# Reshaping a Minibinder's Interface with an EthD Domain Protein

The starting design was a 74-residue minibinder with three helices, set against a mostly helical surface of an EthD domain-containing protein from Pseudomonadota.

Target sequence, possibly one domain of the protein: MIKLIIAIKRKSNFTQEEFREYLSTTHAKLVRECPASQKFVRKYVQSYTLPIGIDGRQLDTSSQGFDAASELWFDTTEDMRSFFFNPDYLANVRPDESKFSDMEHCVFFVTEERQII

Starting binder sequence: GKFEFTDKDRQKFIDFYAENPLDFFSLFEKAAENVLERMGFEDILELTPEQRKEFKTKFLEELDKLVDEYYKSQ

In silico complex, binder last:
């Protein structure tokens, strides 16, 4: 089993609240309804950045860094490739991502988990 | 129409993305804009389920065309 992590930078014309609403409702619906998601994606989680540092302090300038992380689990790297290059995903989900996401500043990691605790 | 998204089409997009990941995103945006404009819409969310089936066919054909044009201009 593998996990894709997508660190997302929102487009500058979205507030954090607008971004959270759009990604978790409108865009999530497109992903959920896509037949390719039901076939290849085993788990999908969205994590939203809080304006809080690791020391527990409120961050004064939270506009830097990423606004969310999306995590998608697949059985294999082949299933991940089959999902992202599936015609339903390509046509109906991928074009919507450009509306809320600054694609040039998003980062993609393909990972293998090792549970430590 | 008689549209088929083949394994060759998929591999072509995979290969393009591997070589040109940022330009692939740009071609996606251009392909979607071109097809939506031809269909008379600005946004895929405006489309009915039946119109999304039409969009899917036309979008994939347009993306294929733009990839070919990209390599001609290189």
């Amino acid at each position: 089993m593998i996990k894709l992590i997508i660190a997302i930078k929102r487009k500058s014309n979205f507030t954090q609240e607008e971004f959270r609403e759009y990604l978790s409702t409108t865009h999530a619906k497109l992903v959920r309804e896509c037949p390719a998601s039901q076939k290849f994606v085993r788990k999908y989680v969205q994590s939203y950045t809080l304006p809080i540092g690791i020391d527990g302090r409120q961050l004064d300038t939270s506009s830097q860094g990423f606004d969310a992380a999306s995590e998608l689990w697949f059985d294999t790297t082949e299933d991940m490739r089959s999902f992202f290059f599936n015609p339903d995903y390509l046509a109906n989900v991928r074009p919507d991502e450009s509306k809320f996401s600054d694609m040039e500043h998003c980062v993609f990691f393909v990972t293998e988990e090792r549970q430590i605790i | 129409g008689k549209f088929e998204f083949t394994d060759k089409d998929r591999q072509k997009f995979i290969d393009f993305y591997a070589e040109n990941p940022l330009d692939f995103f740009s071609l996606f945006e251009k392909a979607a804009e071109n097809v939506l404009e031809r269909m008379g819409f600005e946004d895929i969310l405006e489309l009915t389920p039946e119109q999304r089936k039409e969009f899917k066919t036309k979008f994939l054909e347009e993306l294929d065309k733009l990839v070919d044009e990209y390599y001609k201009s290189q």

The binder's first helix gathered around target Phe85, its second ran past Arg94, Pro95 and Ser98, and its third covered Pro87, Leu90 and Ala91. Binder Asp43 and Lys56 formed salt bridges with target Lys99 and Asp88, respectively.

Each variant was compared with the baseline, meaning the best design up to that point. All structures and outcomes were computed rather than measured, so real binding may differ.

## 1. E29D

Binder Glu29, in the second helix, rested against target Ser98. The calculation favored shortening it to aspartate, and this variant became the baseline.

Asp29 formed a salt bridge with target Arg94 and a hydrogen bond to Ser98, while binder Phe59 lost contact with target Pro95. The shorter side chain probably held the same negative charge where it could reach both partners.

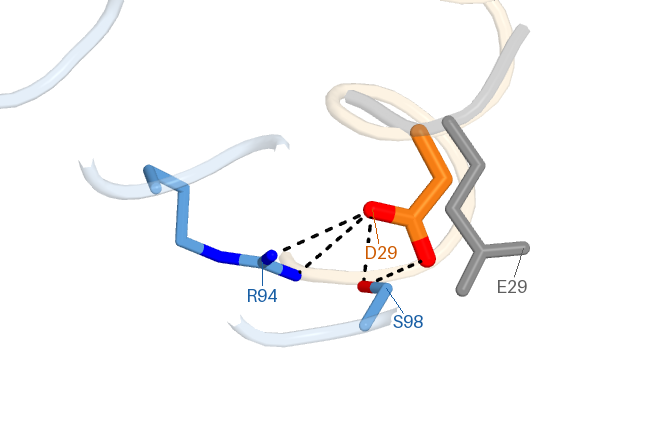
E29D is shown with the old side chain in gray, the new one in orange, and target Arg94 and Ser98 in blue. In every panel, a dashed line is a polar contact in that particular model; the description keeps to bonds found in a majority of the models.

## 2. D29Q

The binder's new Asp29, linked to target Arg94 and Ser98, was replaced by the longer, neutral glutamine. This substitution was disfavored. The binder could not be placed reliably, though the loss of the charge facing Arg94 was a plausible cause of the setback.

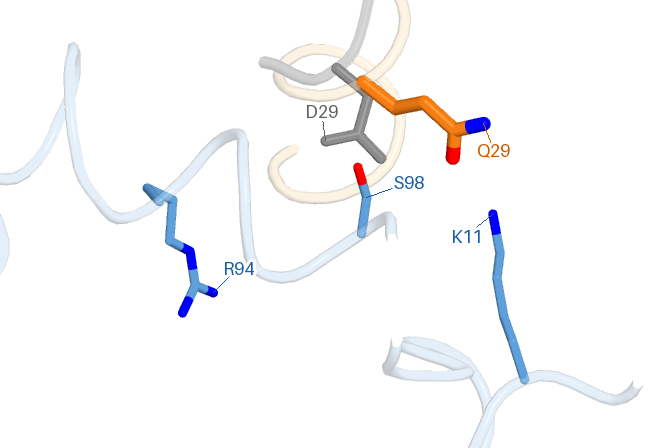
D29Q is shown with target Lys11, Arg94 and Ser98.

## 3. I14V

Ile14, in the binder's first helix, touched target Arg81 and Phe85. The calculation was indifferent to trimming it to valine, so isoleucine stayed. Val14 reached only Phe85, suggesting that the Arg81 contact contributed little.

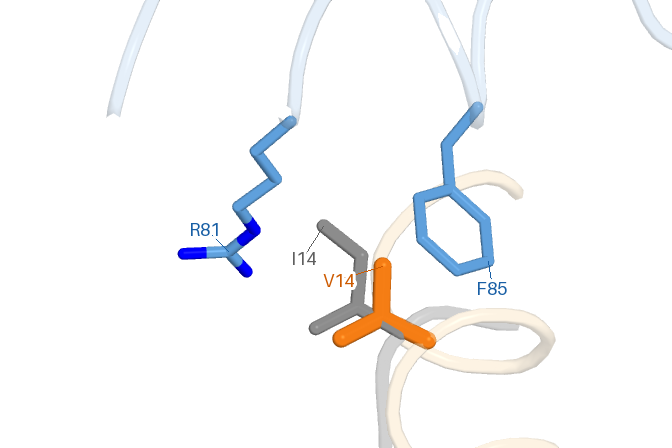
I14V appears beside target Arg81 and Phe85.

## 4. I44P

Binder Ile44 lay in a loop against target Asn92. Proline at this position was strongly disfavored, and no dependable arrangement of the complex emerged. Proline restricts the backbone and removes its amide hydrogen, which may have distorted a loop that also carried the contacting residues Asp43 and Leu45.

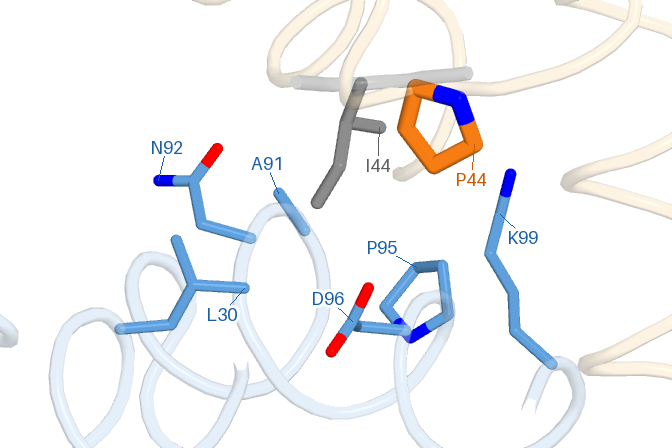
I44P is drawn among target residues including Ala91, Asn92 and Pro95.

## 5. L60E

Glutamate replaced binder Leu60, which met target Pro87 and Leu90 from the third helix. The calculation disfavored this by a wide margin. The resulting geometry was uncertain, but a carboxylate would be expected to suit this nonpolar patch poorly, giving up water without gaining a partner.

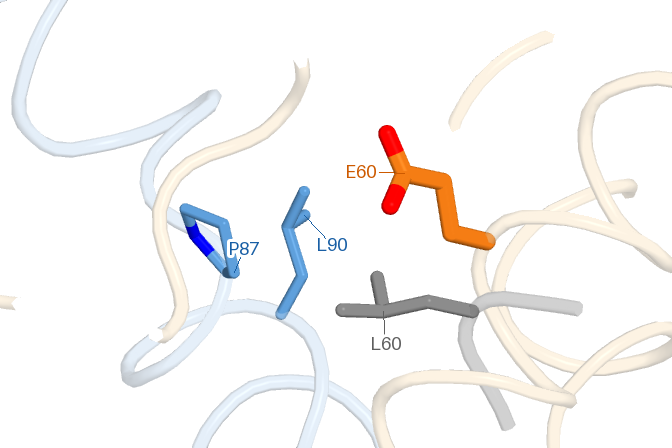
L60E is shown with target Pro87 and Leu90.

## 6. L45M

The binder's loop residue Leu45, lying against target Thr26 and Leu30, became methionine. The variant was disfavored.

Met45 kept both neighbors, and binder Phe59 regained target Pro95, so the contacts did not explain the result. Possibly the more flexible methionine cost more to hold in place.

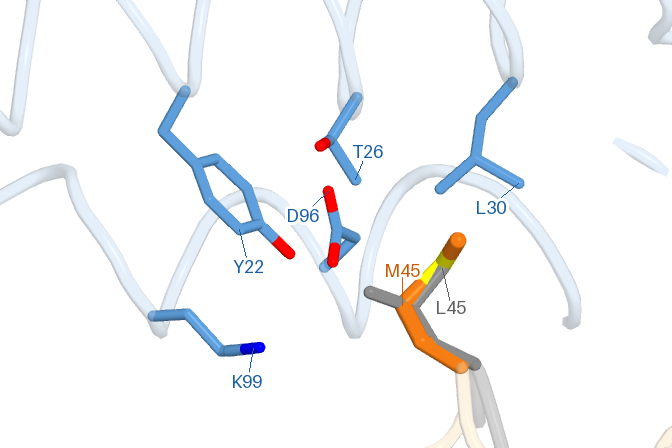
L45M appears with surrounding target residues, including Tyr22, Thr26 and Leu30.

## 7. R10K

In the binder's first helix, Arg10 leaned on target Phe85. Lysine, which carries the same charge, was disfavored here and left the binder's placement unresolved. Arginine's longer reach and flat guanidinium group may have suited the aromatic ring better.

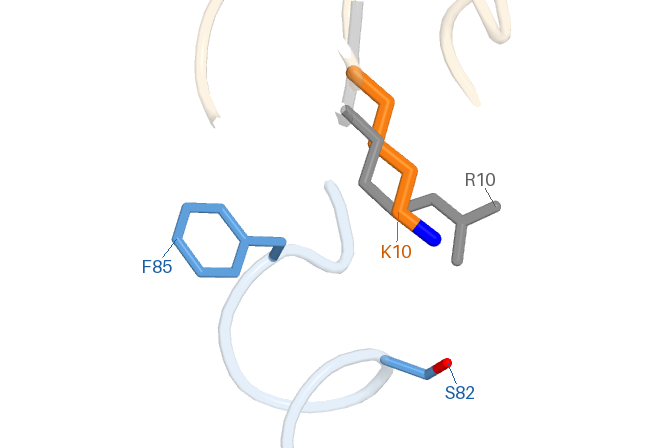
R10K is drawn with target Ser82 and Phe85.

## 8. F5D

Phe5, in the binder's opening loop, covered target Pro87 and Leu90. The calculation disfavored its replacement with aspartate. Asp5 still touched Pro87 but no longer reached Leu90, and a small charged group was probably a poor substitute for a ring on this nonpolar surface.

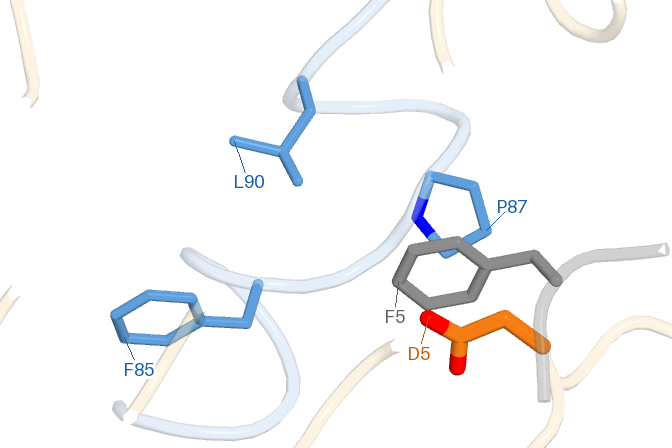
F5D is shown near target Phe85, Pro87 and Leu90.

## 9. I14Y

Binder Ile14, next to target Arg81 and Phe85, was enlarged to tyrosine. This variant was disfavored and gave no trustworthy picture of the interface. Since valine had been tolerated, the site seemed to suit a compact aliphatic side chain better than a bulky ring.

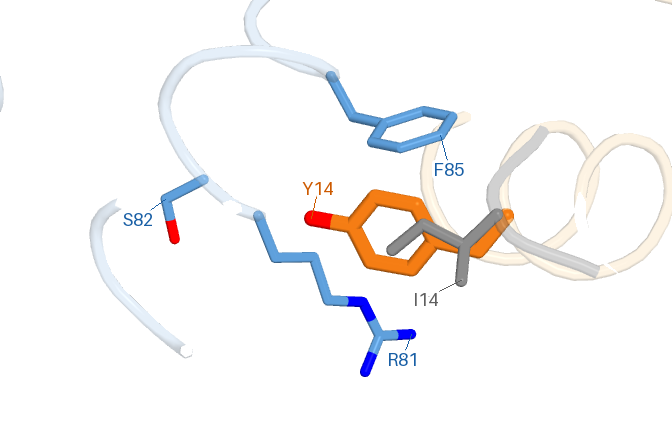
I14Y appears with target Arg81, Ser82 and Phe85.

## 10. D29N

Asparagine took the place of binder Asp29, the partner of target Arg94 and Ser98. The calculation disfavored it, and the new contacts could not be read with confidence.

Asparagine is close to aspartate in size but neutral. Together with glutamate and glutamine, it suggested that this position needed both a short side chain and a negative charge.

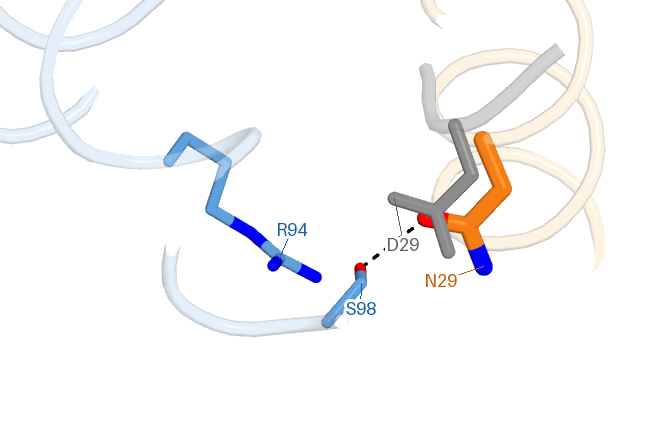
D29N is shown beside target Arg94 and Ser98.

## 11. F5E

Binder Phe5, resting on target Pro87 and Leu90, was changed to glutamate. The substitution was disfavored. Glu5 made no consistent contact with the target, so a longer acid apparently could not replace the ring's nonpolar surface either.

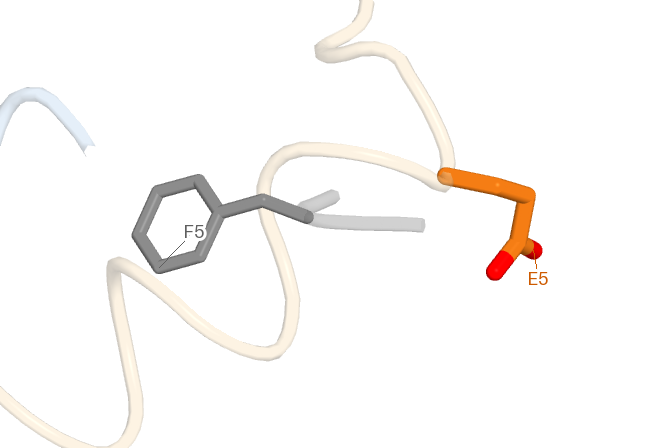
F5E is shown with the old binder overlaid on the new pose and no target residue near enough to draw.

## 12. Y17E

Tyr17, in the binder's first helix, sat against target Phe85. Exchanging it for glutamate was disfavored by the calculation.

Glu17 still touched Phe85, and binder Phe13 picked up a contact with target Leu90, leaving no obvious loss to blame. An acid may simply have made a poorer neighbor for Phe85 than an aromatic ring did.

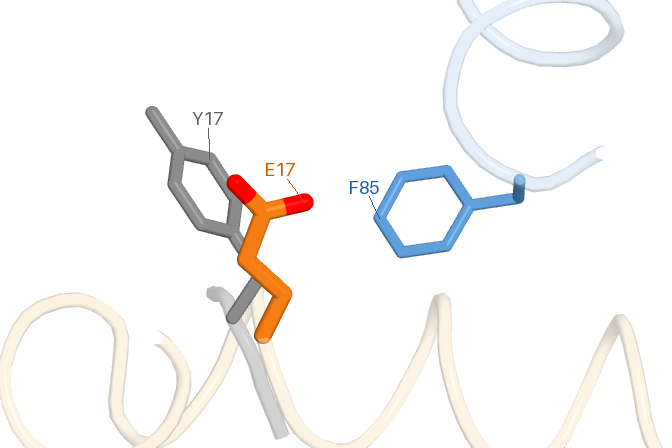
Y17E is drawn next to target Phe85.

## 13. I44F

Phenylalanine was substituted for binder Ile44, the loop residue touching target Asn92. It was neither favored nor disfavored, and the baseline kept isoleucine.

Phe44 retained the Asn92 contact. Binder Ala32 lost target Pro95, while binder Asp43 no longer sat close to the like-charged target Asp96, two changes that may have offset each other.

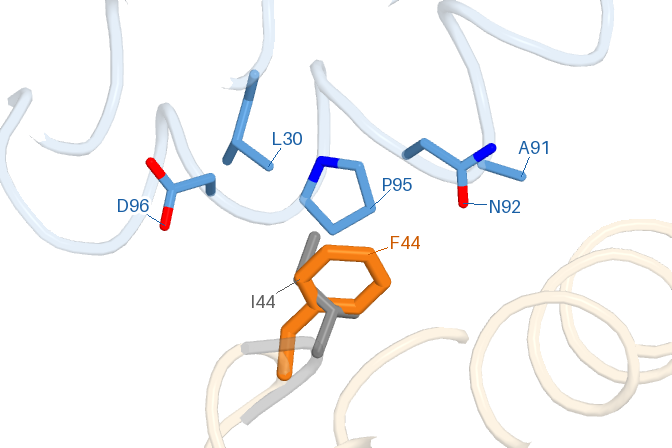
I44F appears among target Leu30, Ala91, Asn92, Pro95 and Asp96.

## 14. F5Y

Binder Phe5, on target Pro87 and Leu90, gained a hydroxyl group by becoming tyrosine. The calculation strongly favored this variant, and it became the baseline, now carrying F5Y/E29D.

Tyr5 kept both ring contacts and added a hydrogen bond to the backbone of target Phe85. Elsewhere, binder Leu22 came into contact with target Glu104. The gain probably came from adding a polar anchor while preserving the nonpolar surface that both acids had lacked.

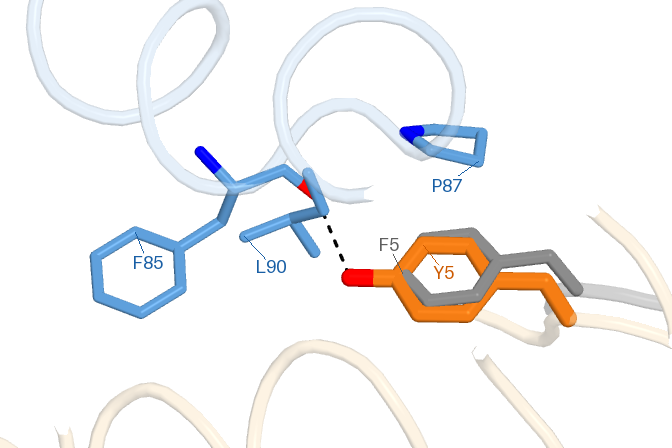
F5Y is shown with target Phe85, Pro87 and Leu90.

## 15. K56R

Lys56, in the binder's third helix, lay along target Pro87 and Ala91 and formed a salt bridge with Asp88. Arginine in its place was disfavored.

Arg56 kept all those interactions, so the local contacts offered no explanation. Farther away, binder Leu45 gained target Tyr22, but binder Leu22 and Phe25 lost target Glu104 and Phe108, respectively. The larger side chain may have shifted how the binder sat.

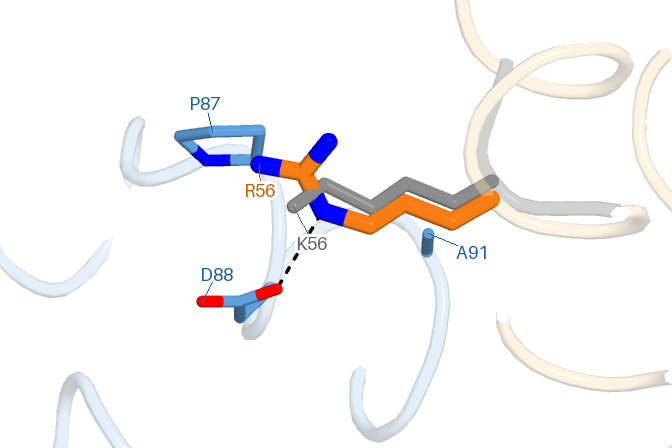
K56R is drawn with target Pro87, Asp88 and Ala91.

## 16. F28T

Binder Phe28, which pressed against target Leu90 and Arg94 from the second helix, was replaced by the small, polar threonine. This was strongly favored by the calculation and was carried forward.

Thr28 gave up Leu90 but stayed against Arg94 and formed a hydrogen bond to it. Binder Phe24 now reached target Leu90, although binder Leu60 no longer did. Binder Lys56 also settled against target Asp88, and binder Phe59 recovered target Pro95. Removing the ring probably let the helices reseat while giving Arg94 another polar partner.

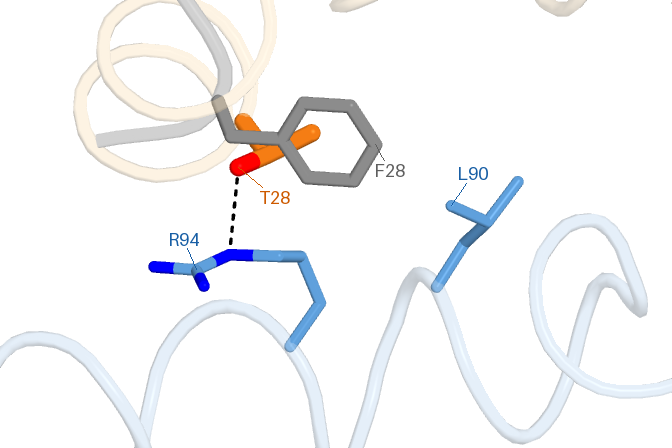
F28T appears beside target Leu90 and Arg94.

## The final design

The best design overall combined F5Y/F28T/E29D. The calculation favored it far above the starting design, and its interface was predicted with confidence.

Final binder sequence: GKFEYTDKDRQKFIDFYAENPLDFFSLTDKAAENVLERMGFEDILELTPEQRKEFKTKFLEELDKLVDEYYKSQ

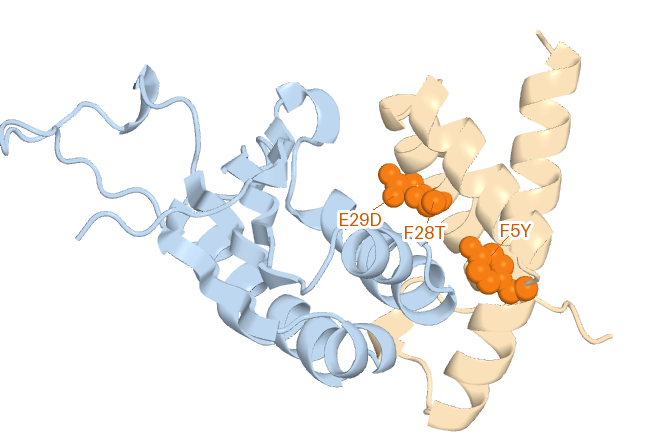
The final complex is shown with the target in pale blue, the binder in pale orange, and the side chains of F5Y/F28T/E29D as orange spheres.

## What this target wants from a binder

The predictions favored nonpolar cover over target Phe85, Pro87, Leu90, Ala91 and Pro95. In the final design, binder Arg10, Phe13, Ile14, Tyr17 and Phe24 surrounded Phe85, while Phe59 and Leu60 helped cover the rest. Binder position 5 did best with tyrosine, which offered both a ring and a hydrogen bond to the target backbone. Position 14 suited a compact aliphatic residue, and position 44 accepted isoleucine or phenylalanine.

Around target Arg94 and Ser98, the predictions favored short polar side chains: threonine at binder position 28 and negatively charged aspartate at 29. Binder Asp43 and Lys56 supplied further salt bridges to target Lys99 and Asp88.

The calculation argued against acids at binder positions 5, 17 and 60, neutral amides at 29, tyrosine at 14 and proline at 44. Even the conservative R10K, L45M and K56R were disfavored, so similar chemistry was no guarantee of similar predicted binding.